Side-chain choices in a nanobody against a DUF6869 domain-containing protein

The target, from a DUF6869 domain-containing protein of Rhodanobacteraceae: MNAASDIDIAKAWVVVHKAEMDSEVRDANFWAYMSLDELRESNLERYWKVINEIWRLDDSDLILSNLAAGPIEDLLVSAGNIFIERIEVNTKVDERFRVMLGMVWKDDMPDDIWERVERAS

The starting binder, a nanobody (VHH): EVQLVESGGGVVQPGGSLRLSCAASGSPISSYNLYWYRQAAGIERELIATIVRTGGTDYVDSVKGRFTISRDNSENTMYLQMNSLRAEDTGLYYCAAFRIFLGVLLKYWGQGTLVTVSS

Co-folded model of the target and the binder:
């Protein structure tokens, strides 16, 4: 379980969304969602690394919308103060990341973090 | 959402067998990947067995060959058959149902059933 590399988690996470619904391939890669969720609670730096591996592997609208709705929003809600500057840098250097940030909802995000997200997206 | 209730725990001697049940309500279990976890005293909860929606199963090494996960979609119930039980199998056993929705892992847990293996 905790032997999987960051890139292995990222590849499997992408496959979950690219595989057909109800397929064996999707089910065989489901562990990546569990691993990423564990990292969110135990190791935010690896969590951030895996997120960046994901969009670098595949920046399609499908992948970006799922990153925005799940991992990126969760990161900004719980730890935005730590990661907002890194997110701002990514939006300046990569247009697809900026587009993805525009898909993020405010939800429970602190107001000051949300204002920076709005400016960067 | 799904509600999960475990049953079938109890006291058993080493070498004995138990069958745990996880009865679900509110949603069909066919929509979820299903899991058994256990938690021994002083140890973090560990995943021990998985059955995915398409029927594939997987186990941690410590229970392979002794435990069998299964499900009956018509009864909306998952099972764990535990054979050749050992003292180290003692713990609180949880069933869990997980699915993905819009980039988020949705997790549902039962309250647990106690298994005690003692001579």
């Amino acid at each position: 379980m905790n032997a999987a590399s960051d890139i292995d988690i990222a590849k499997a996470w992408v496959v979950v969304h690219k595989a057909e619904m109800d397929s064996e391939v999707r089910d065989a890669n489901f562990w990546a969602y569990m691993s990423l969720d564990e990292l969110r609670e135990s190791n935010l730096e690896r969590y951030w690394k895996v997120i960046n591996e994901i969009w670098r592997l595949d920046d399609s609208d499908l992948i970006l919308s799922n990153l925005a709705a799940g991992p990126i929003e969760d990161l900004l809600v719980s730890a935005g103060n730590i990661f907002i500057e890194r997110i701002e840098v990514n939006t300046k250097v990569d247009e697809r990341f900026r587009v993805m940030l525009g898909m993020v909802w405010k939800d429970d995000m602190p107001d000051d973090i949300w204002e920076r997200v709005e400016r960067a997206s | 959402e799904v509600q999960l209730v475990e049953s079938g725990g109890g006291v058993v001697q080493p070498g004995g067998s138990l069958r745990l049940s996880c009865a679900a309500s509110g949603s069909p279990i066919s929509s979820y990947n299903l899991y058994w976890y256990r938690q021994a005293a002083g140890i973090e909860r560990e995943l021990i067995a998985t059955i995915v929606r398409t029927g594939g199963t997987d186990y941690v090494d410590s229970v392979k060959g002794r435990f069998t996960i299964s499900r009956d979609n018509s009864e909306n119930t998952m099972y764990l058959q535990m054979n050749s039980l050992r003292a180290e199998d003692t713990g609180l056993y949880y069933c869990a149902a997980f699915r993905i929705f819009l980039g988020v892992l949705l997790k549902y847990w039962g309250q647990g059933t106690l298994v005690t293996v003692s001579s």

The site is mostly helical. The target's Phe30, Tyr33 and Met34 form a hydrophobic patch, flanked by the acidic Asp22 and Asp27 on one side and Asp37 on the other. In the starting design, the nanobody's CDR1 and CDR3 loops cover the patch, CDR2 faces Asp22 and Asp27, and CDR3 also reaches Asp37 and Asn66.

Residues are numbered sequentially along each chain, with no antibody numbering scheme. All structures, and all verdicts on how a mutation affects binding, come from computation rather than measurement.

Q: What happens when Val104Ala shortens a side chain in the binder's CDR3?

A: Computed binding stays about the same, and the starting design remains the best design so far. Valine only grazes the target's Tyr33, Ala69 and Gly70, and alanine still brushes Tyr33 and Gly70. A side chain so lightly engaged probably has little to lose by shrinking.

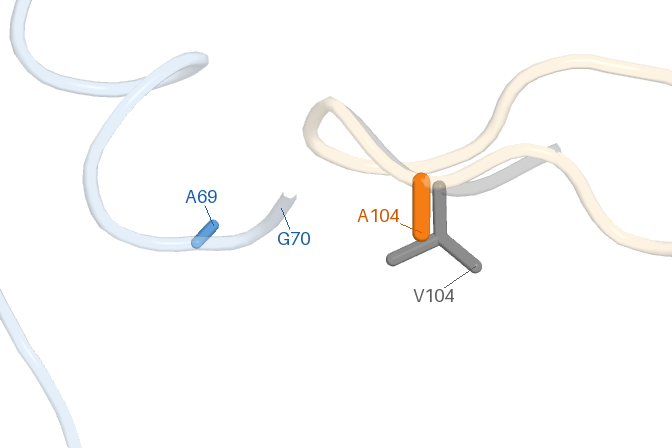
Val104Ala is shown with the old side chain in gray, the new one in orange, and the target's Ala69 and Gly70 in blue. In every panel, a dashed line is a polar contact in that particular model; the discussion ignores those that don't recur across predictions.

Q: How does Ile100Glu, which puts a negative charge in CDR3, fare?

A: This mutant comes out far behind in the prediction. Isoleucine rests against the rings of the target's Phe30 and Tyr33, whereas the glutamate version cannot be placed reliably on the target. A likely reason is the cost of taking a carboxylate out of water and pressing it against a hydrophobic surface.

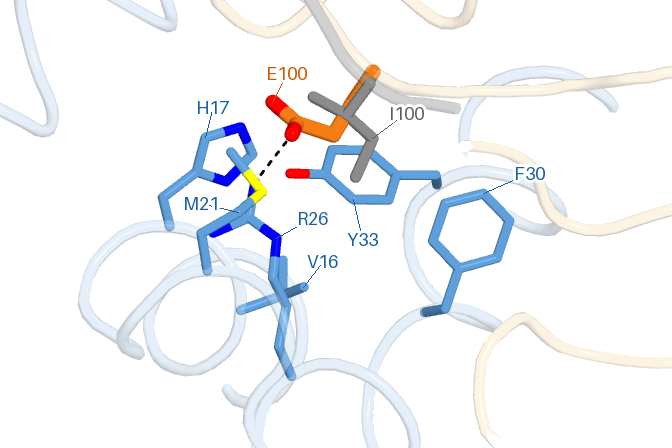
Ile100Glu is shown with target residues including Arg26, Phe30 and Tyr33.

Q: What does removing a CDR1 side chain with Asn33Gly do?

A: Computed binding goes down. The binder's Asn33 lies against the target's Phe30, and with glycine there is no dependable model of the complex. Glycine has no side chain to offer that ring, and it may also loosen the loop.

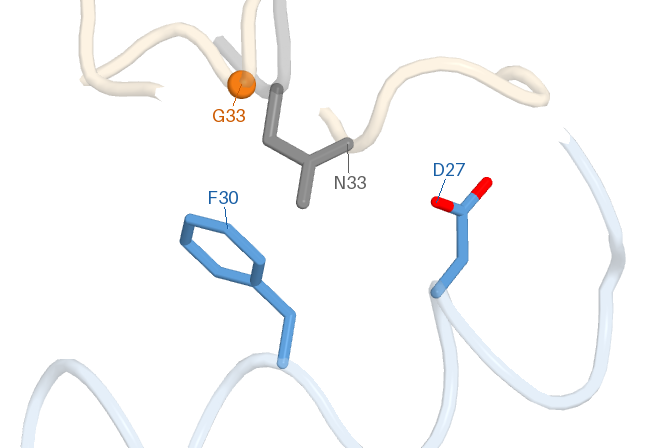
Asn33Gly appears beside the target's Asp27 and Phe30.

Q: What if CDR3 receives an aromatic ring through Ile100Phe?

A: The predicted effect is strongly negative. Isoleucine's fit against the target's Phe30 and Tyr33 gives way to an uncertain binding arrangement. Both side chains are hydrophobic, so the trouble is probably shape: a broad, rigid ring may not fit where a compact, branched chain does.

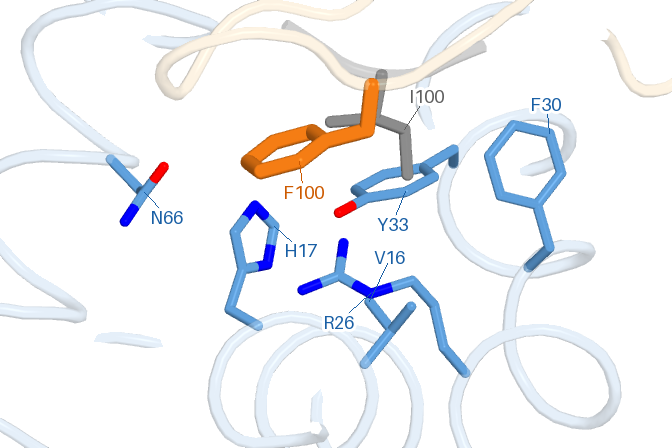
Ile100Phe is drawn among target residues including Val16, Phe30 and Tyr33.

Q: How does an aromatic ring in CDR1, from Asn33Tyr, affect the design?

A: Computed binding goes up, and this mutant becomes the best design so far, so Asn33Tyr is carried forward. Asparagine touched only the target's Phe30. Tyrosine keeps that contact while also lying against the target's Asp27 and hydrogen bonding to it. A ring tipped with a hydroxyl seems well suited to this border between hydrophobic and acidic surface.

The binder's CDR2 adjusts too. Its Thr54 settles against the target's Ser23 and Asp27. Its Arg53 gives up close packing with Asp22 and a salt bridge to Asp27, but also escapes the positive charge of the target's Arg26. These shifts may contribute to the result.

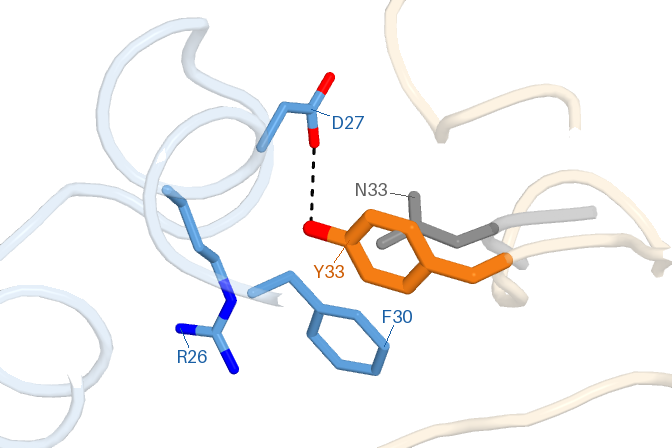
Asn33Tyr is shown with the target's Arg26, Asp27 and Phe30.

Q: What follows when Gly103Met adds a long side chain to CDR3?

A: Computed binding drops sharply. The binder's Gly103 makes a backbone hydrogen bond to the target's Asn66, and the mutant has no trustworthy placement. Glycine lets a backbone approach closely and turn tightly, so methionine may either collide with the target or reshape the loop.

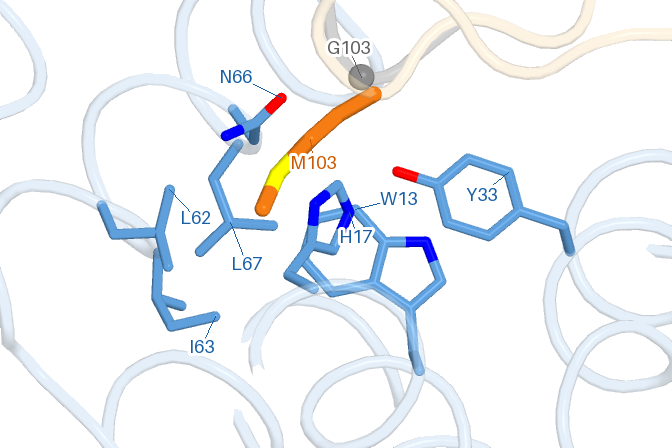
Gly103Met is laid onto the earlier design's pose, among target residues including Trp13, Tyr33 and Asn66.

Q: What is the effect of trading a ring for a branched chain in CDR3, with Phe98Ile?

A: The mutant falls far behind in the prediction. In the best design so far, Phe98 presses against the target's Met34, and with isoleucine the binding geometry becomes uncertain. Aromatic rings pair well with methionine, and the shorter isoleucine may be unable to fill the same space.

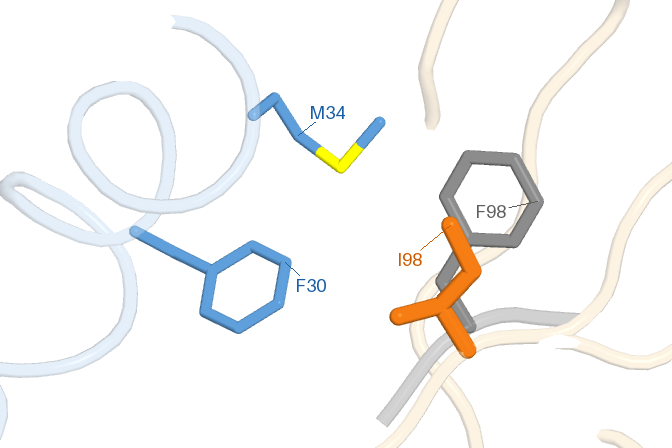
Phe98Ile appears with the target's Phe30 and Met34.

Q: How does the design respond to Arg53Ile, which removes a positive charge from CDR2?

A: It comes out ahead in the prediction, and the best design so far now carries both Asn33Tyr and Arg53Ile. Arginine touched the target's Met21 and formed a salt bridge with Asp22. Isoleucine instead rests against Asp22 and makes a backbone hydrogen bond to Asp27, while the binder's Thr54 gains contact with the target's Glu24.

An exposed salt bridge is often worth little, because water competes for both charges. The more compact side chain may let the loop sit more snugly, which could outweigh the lost pairing.

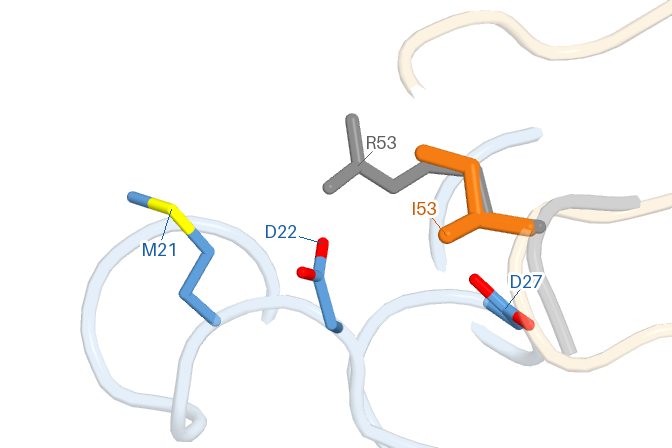
Arg53Ile is shown beside the target's Met21, Asp22 and Asp27.

Q: What does Leu102Thr, a smaller and more polar residue in CDR3, do?

A: The predicted effect is roughly neutral, and leucine is retained. Both side chains only skim the target's Asn66, Ala69 and Gly70, which suggests that leucine's hydrophobic bulk does little work here.

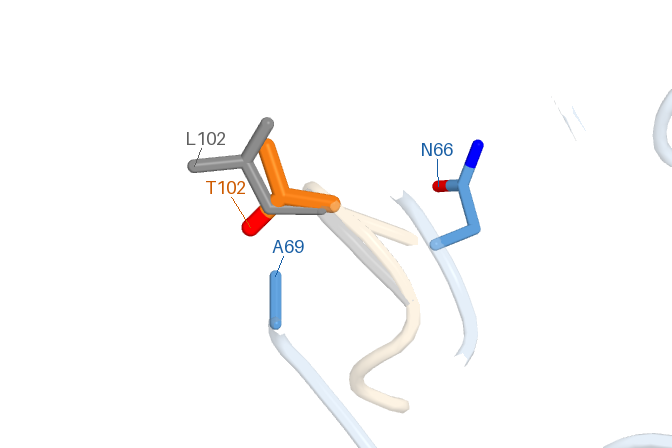
Leu102Thr is drawn with the target's Asn66 and Ala69.

Q: What happens when Val52Glu brings an acidic side chain into CDR2?

A: Computed binding goes down. Valine lies against the target's Asp27. Glutamate keeps that contact but sets one negative charge beside another, and the binder's Ile53 loses its backbone hydrogen bond to Asp27. Repulsion plausibly accounts for part of the loss, as may giving up valine's compact, nonpolar shape.

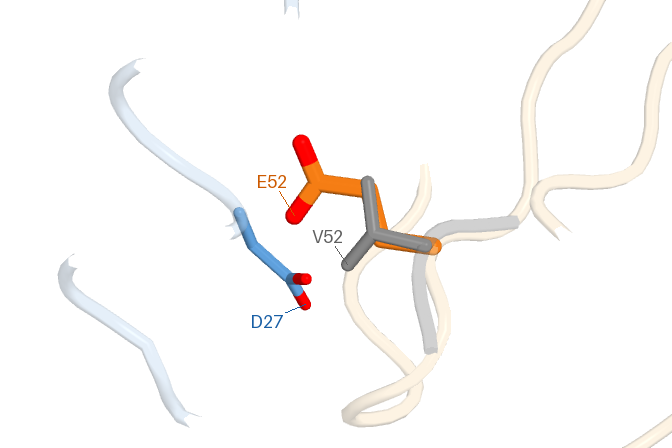
Val52Glu appears next to the target's Asp27.

Q: How does Leu105Phe, a larger hydrophobic residue in CDR3, compare?

A: It comes out behind in the prediction. Leucine and phenylalanine both touch the target's Phe30, Tyr33, Met34 and Asp37, and in the mutant the binder's Phe98 even gains contact with Phe30. The contacts alone do not explain the decline.

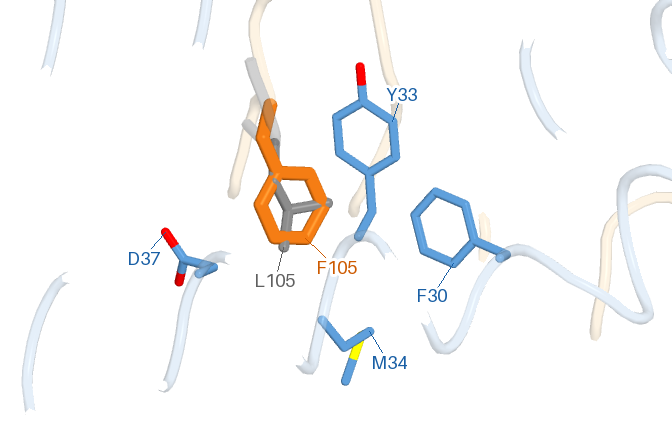
Leu105Phe is shown with the target's Phe30, Tyr33, Met34 and Asp37.

Q: What if Ile53Gly strips a side chain from CDR2?

A: The predicted effect is large and negative. Isoleucine's contact with the target's Asp22 and its backbone hydrogen bond to Asp27 both disappear, leaving glycine in only faint contact with Asp27. Glycine has the backbone atoms needed for that bond, so the side chain probably helps to hold them in position.

Elsewhere, the binder's Thr54 picks up contact with Asp22, and its Leu102 forms a backbone-to-backbone hydrogen bond with the target's Gly70. These gains do not make up the difference.

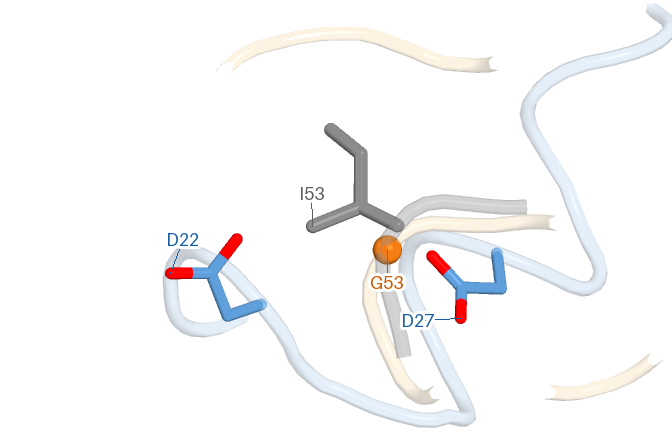
Ile53Gly is drawn beside the target's Asp22 and Asp27.

Q: What comes of placing a proline in CDR3 with Leu102Pro?

A: Computed binding falls steeply. Proline brushes the target's Asn66 and Ala69 as leucine did, though it no longer reaches Gly70. The binder's Gly103 gains a backbone hydrogen bond to the target's Tyr33, while its Ile53 loses the one to Asp27. Since threonine is tolerated here, the likely cause is proline's constrained backbone, which may bend the loop and shift how the whole nanobody sits.

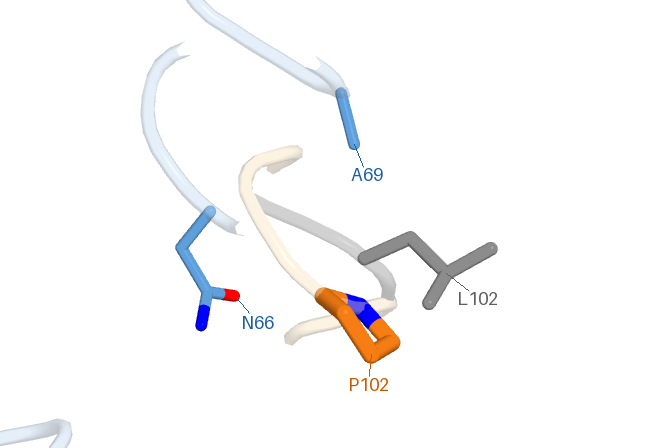
Leu102Pro appears with the target's Asn66 and Ala69.

Q: How does Tyr33Arg, which gives the binder's CDR1 a positive charge, turn out?

A: It lands far behind in the prediction. Tyrosine hydrogen bonds to the target's Asp27 and lies against both Asp27 and Phe30, while the arginine mutant finds no convincing position. Arginine could in principle pair with aspartate, but an opposite charge apparently cannot replace the fit of the ring.

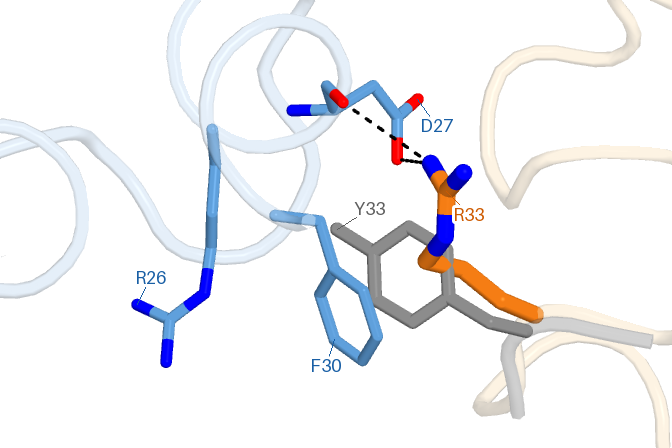
The binder's Tyr33Arg is shown with the target's Arg26, Asp27 and Phe30.

Q: What does Ile100Val, which shortens a CDR3 side chain by one carbon, do?

A: Computed binding goes down a long way. Isoleucine reaches the target's Phe30 and Tyr33, but with valine the complex cannot be modelled with any assurance. Valine is similarly branched and hydrophobic, so the position appears to need isoleucine's full length as well as its chemistry.

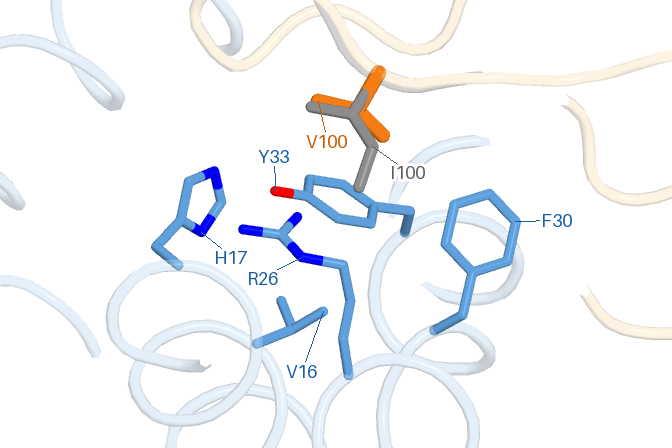
Ile100Val is drawn among target residues including His17, Phe30 and Tyr33.

Q: What happens when Thr54Tyr exchanges a small hydroxyl-bearing residue in CDR2 for a large one?

A: The predicted effect is strongly negative. Threonine nestles against the target's Ser23, Glu24 and Asp27, and hydrogen bonds to Asp27 through both backbone and side chain. Tyrosine keeps only the Glu24 contact and the backbone bond, and the binder's Ile53 loses its own bond to Asp27. Tyrosine's hydroxyl probably sits too far from the backbone to stand in for threonine's.

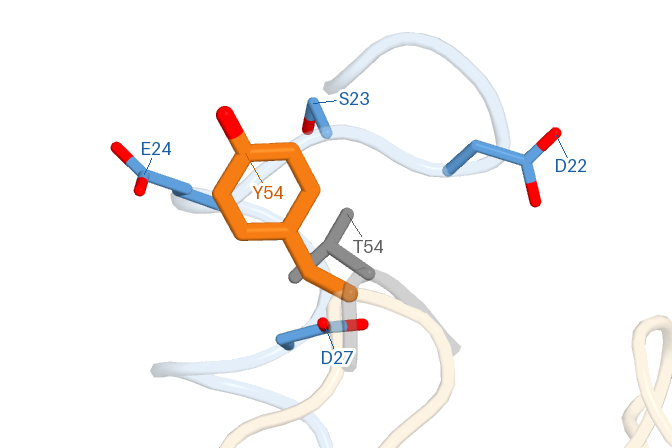
Thr54Tyr appears with the target's Asp22, Ser23, Glu24 and Asp27.

Q: How does CDR3 take a double ring, with Ile100Trp?

A: The mutant trails far behind in the prediction. Where isoleucine sits against the target's Phe30 and Tyr33, tryptophan yields no reliable picture of the interface. It is probably too bulky, which agrees with the phenylalanine result and, together with valine, points to a narrow range of acceptable sizes.

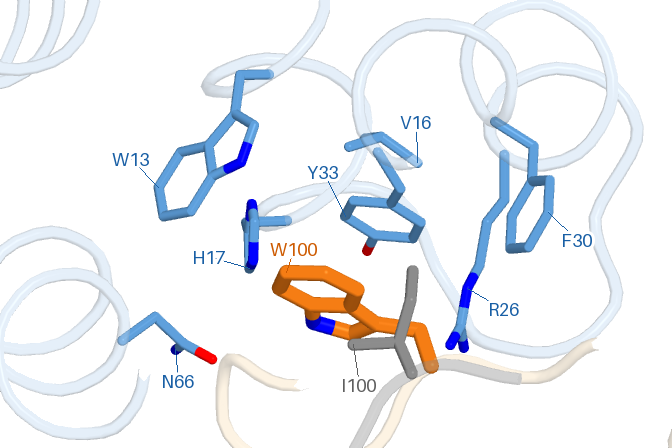
Ile100Trp is shown among target residues including Trp13, Phe30 and Tyr33.

Q: What if Leu102Ala cuts a CDR3 side chain back to a methyl group?

A: Computed binding is essentially unchanged, and the best design so far keeps leucine. Alanine makes the same glancing contacts with the target's Asn66, Ala69 and Gly70. This supports the idea that side-chain size matters little here and that proline's penalty comes from the backbone.

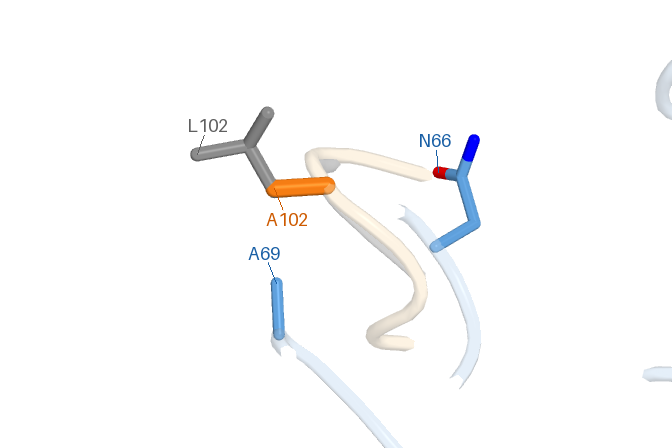
Leu102Ala is drawn beside the target's Asn66 and Ala69.

Q: What is the effect of Val52Asn, a polar but uncharged replacement in CDR2?

A: The predicted effect is negative. Asparagine lies against the target's Asp27 just as valine does, so the contacts offer no clear cause. Because glutamate also loses ground here, the position may prefer a small, branched, nonpolar side chain, quite apart from charge.

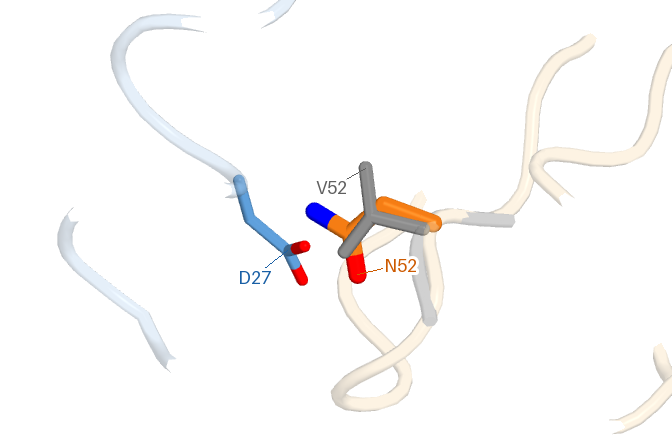
Val52Asn is shown next to the target's Asp27.

The best design overall carries Asn33Tyr and Arg53Ile. It comes out far ahead of the starting design in the prediction, and its interface is modelled with moderate confidence.

Its sequence is: EVQLVESGGGVVQPGGSLRLSCAASGSPISSYYLYWYRQAAGIERELIATIVITGGTDYVDSVKGRFTISRDNSENTMYLQMNSLRAEDTGLYYCAAFRIFLGVLLKYWGQGTLVTVSS

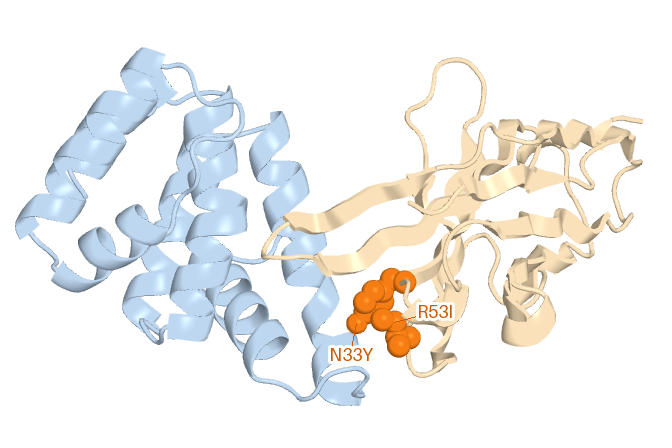
The whole final complex is shown with the target in pale blue, the binder in pale orange, and the side chains from Asn33Tyr and Arg53Ile as orange spheres.

What, then, does this target want from a binder? At its hydrophobic patch, the predictions favor nonpolar side chains of closely matched size. The binder's Ile100 meets the target's Phe30 and Tyr33, its Phe98 meets Met34, and its Leu105 spans the patch. The binder's framework Tyr35 also touches Met34, and its Lys107 forms salt bridges with the target's Asp37 and Glu41, though no mutant tests either residue.

Around the target's Asp27, the predictions favor uncharged residues that pack closely and supply hydrogen bonds. On the binder, that means tyrosine at 33 to link Asp27 with Phe30, valine at 52, isoleucine at 53 with its backbone bond, and threonine at 54 with its short reach to a hydroxyl. Near the target's Asn66, they favor keeping the binder's Gly103, while the neighboring positions 102 and 104 accept smaller side chains.

The predictions argue against glutamate at binder positions 52 and 100, and against choosing arginine at 33 or 53 merely because the target is acidic nearby. They also disfavor added bulk at 54, 100, 103 and 105, trimming at 98 and 100, asparagine at 52, glycine at 33 and 53, and proline at 102.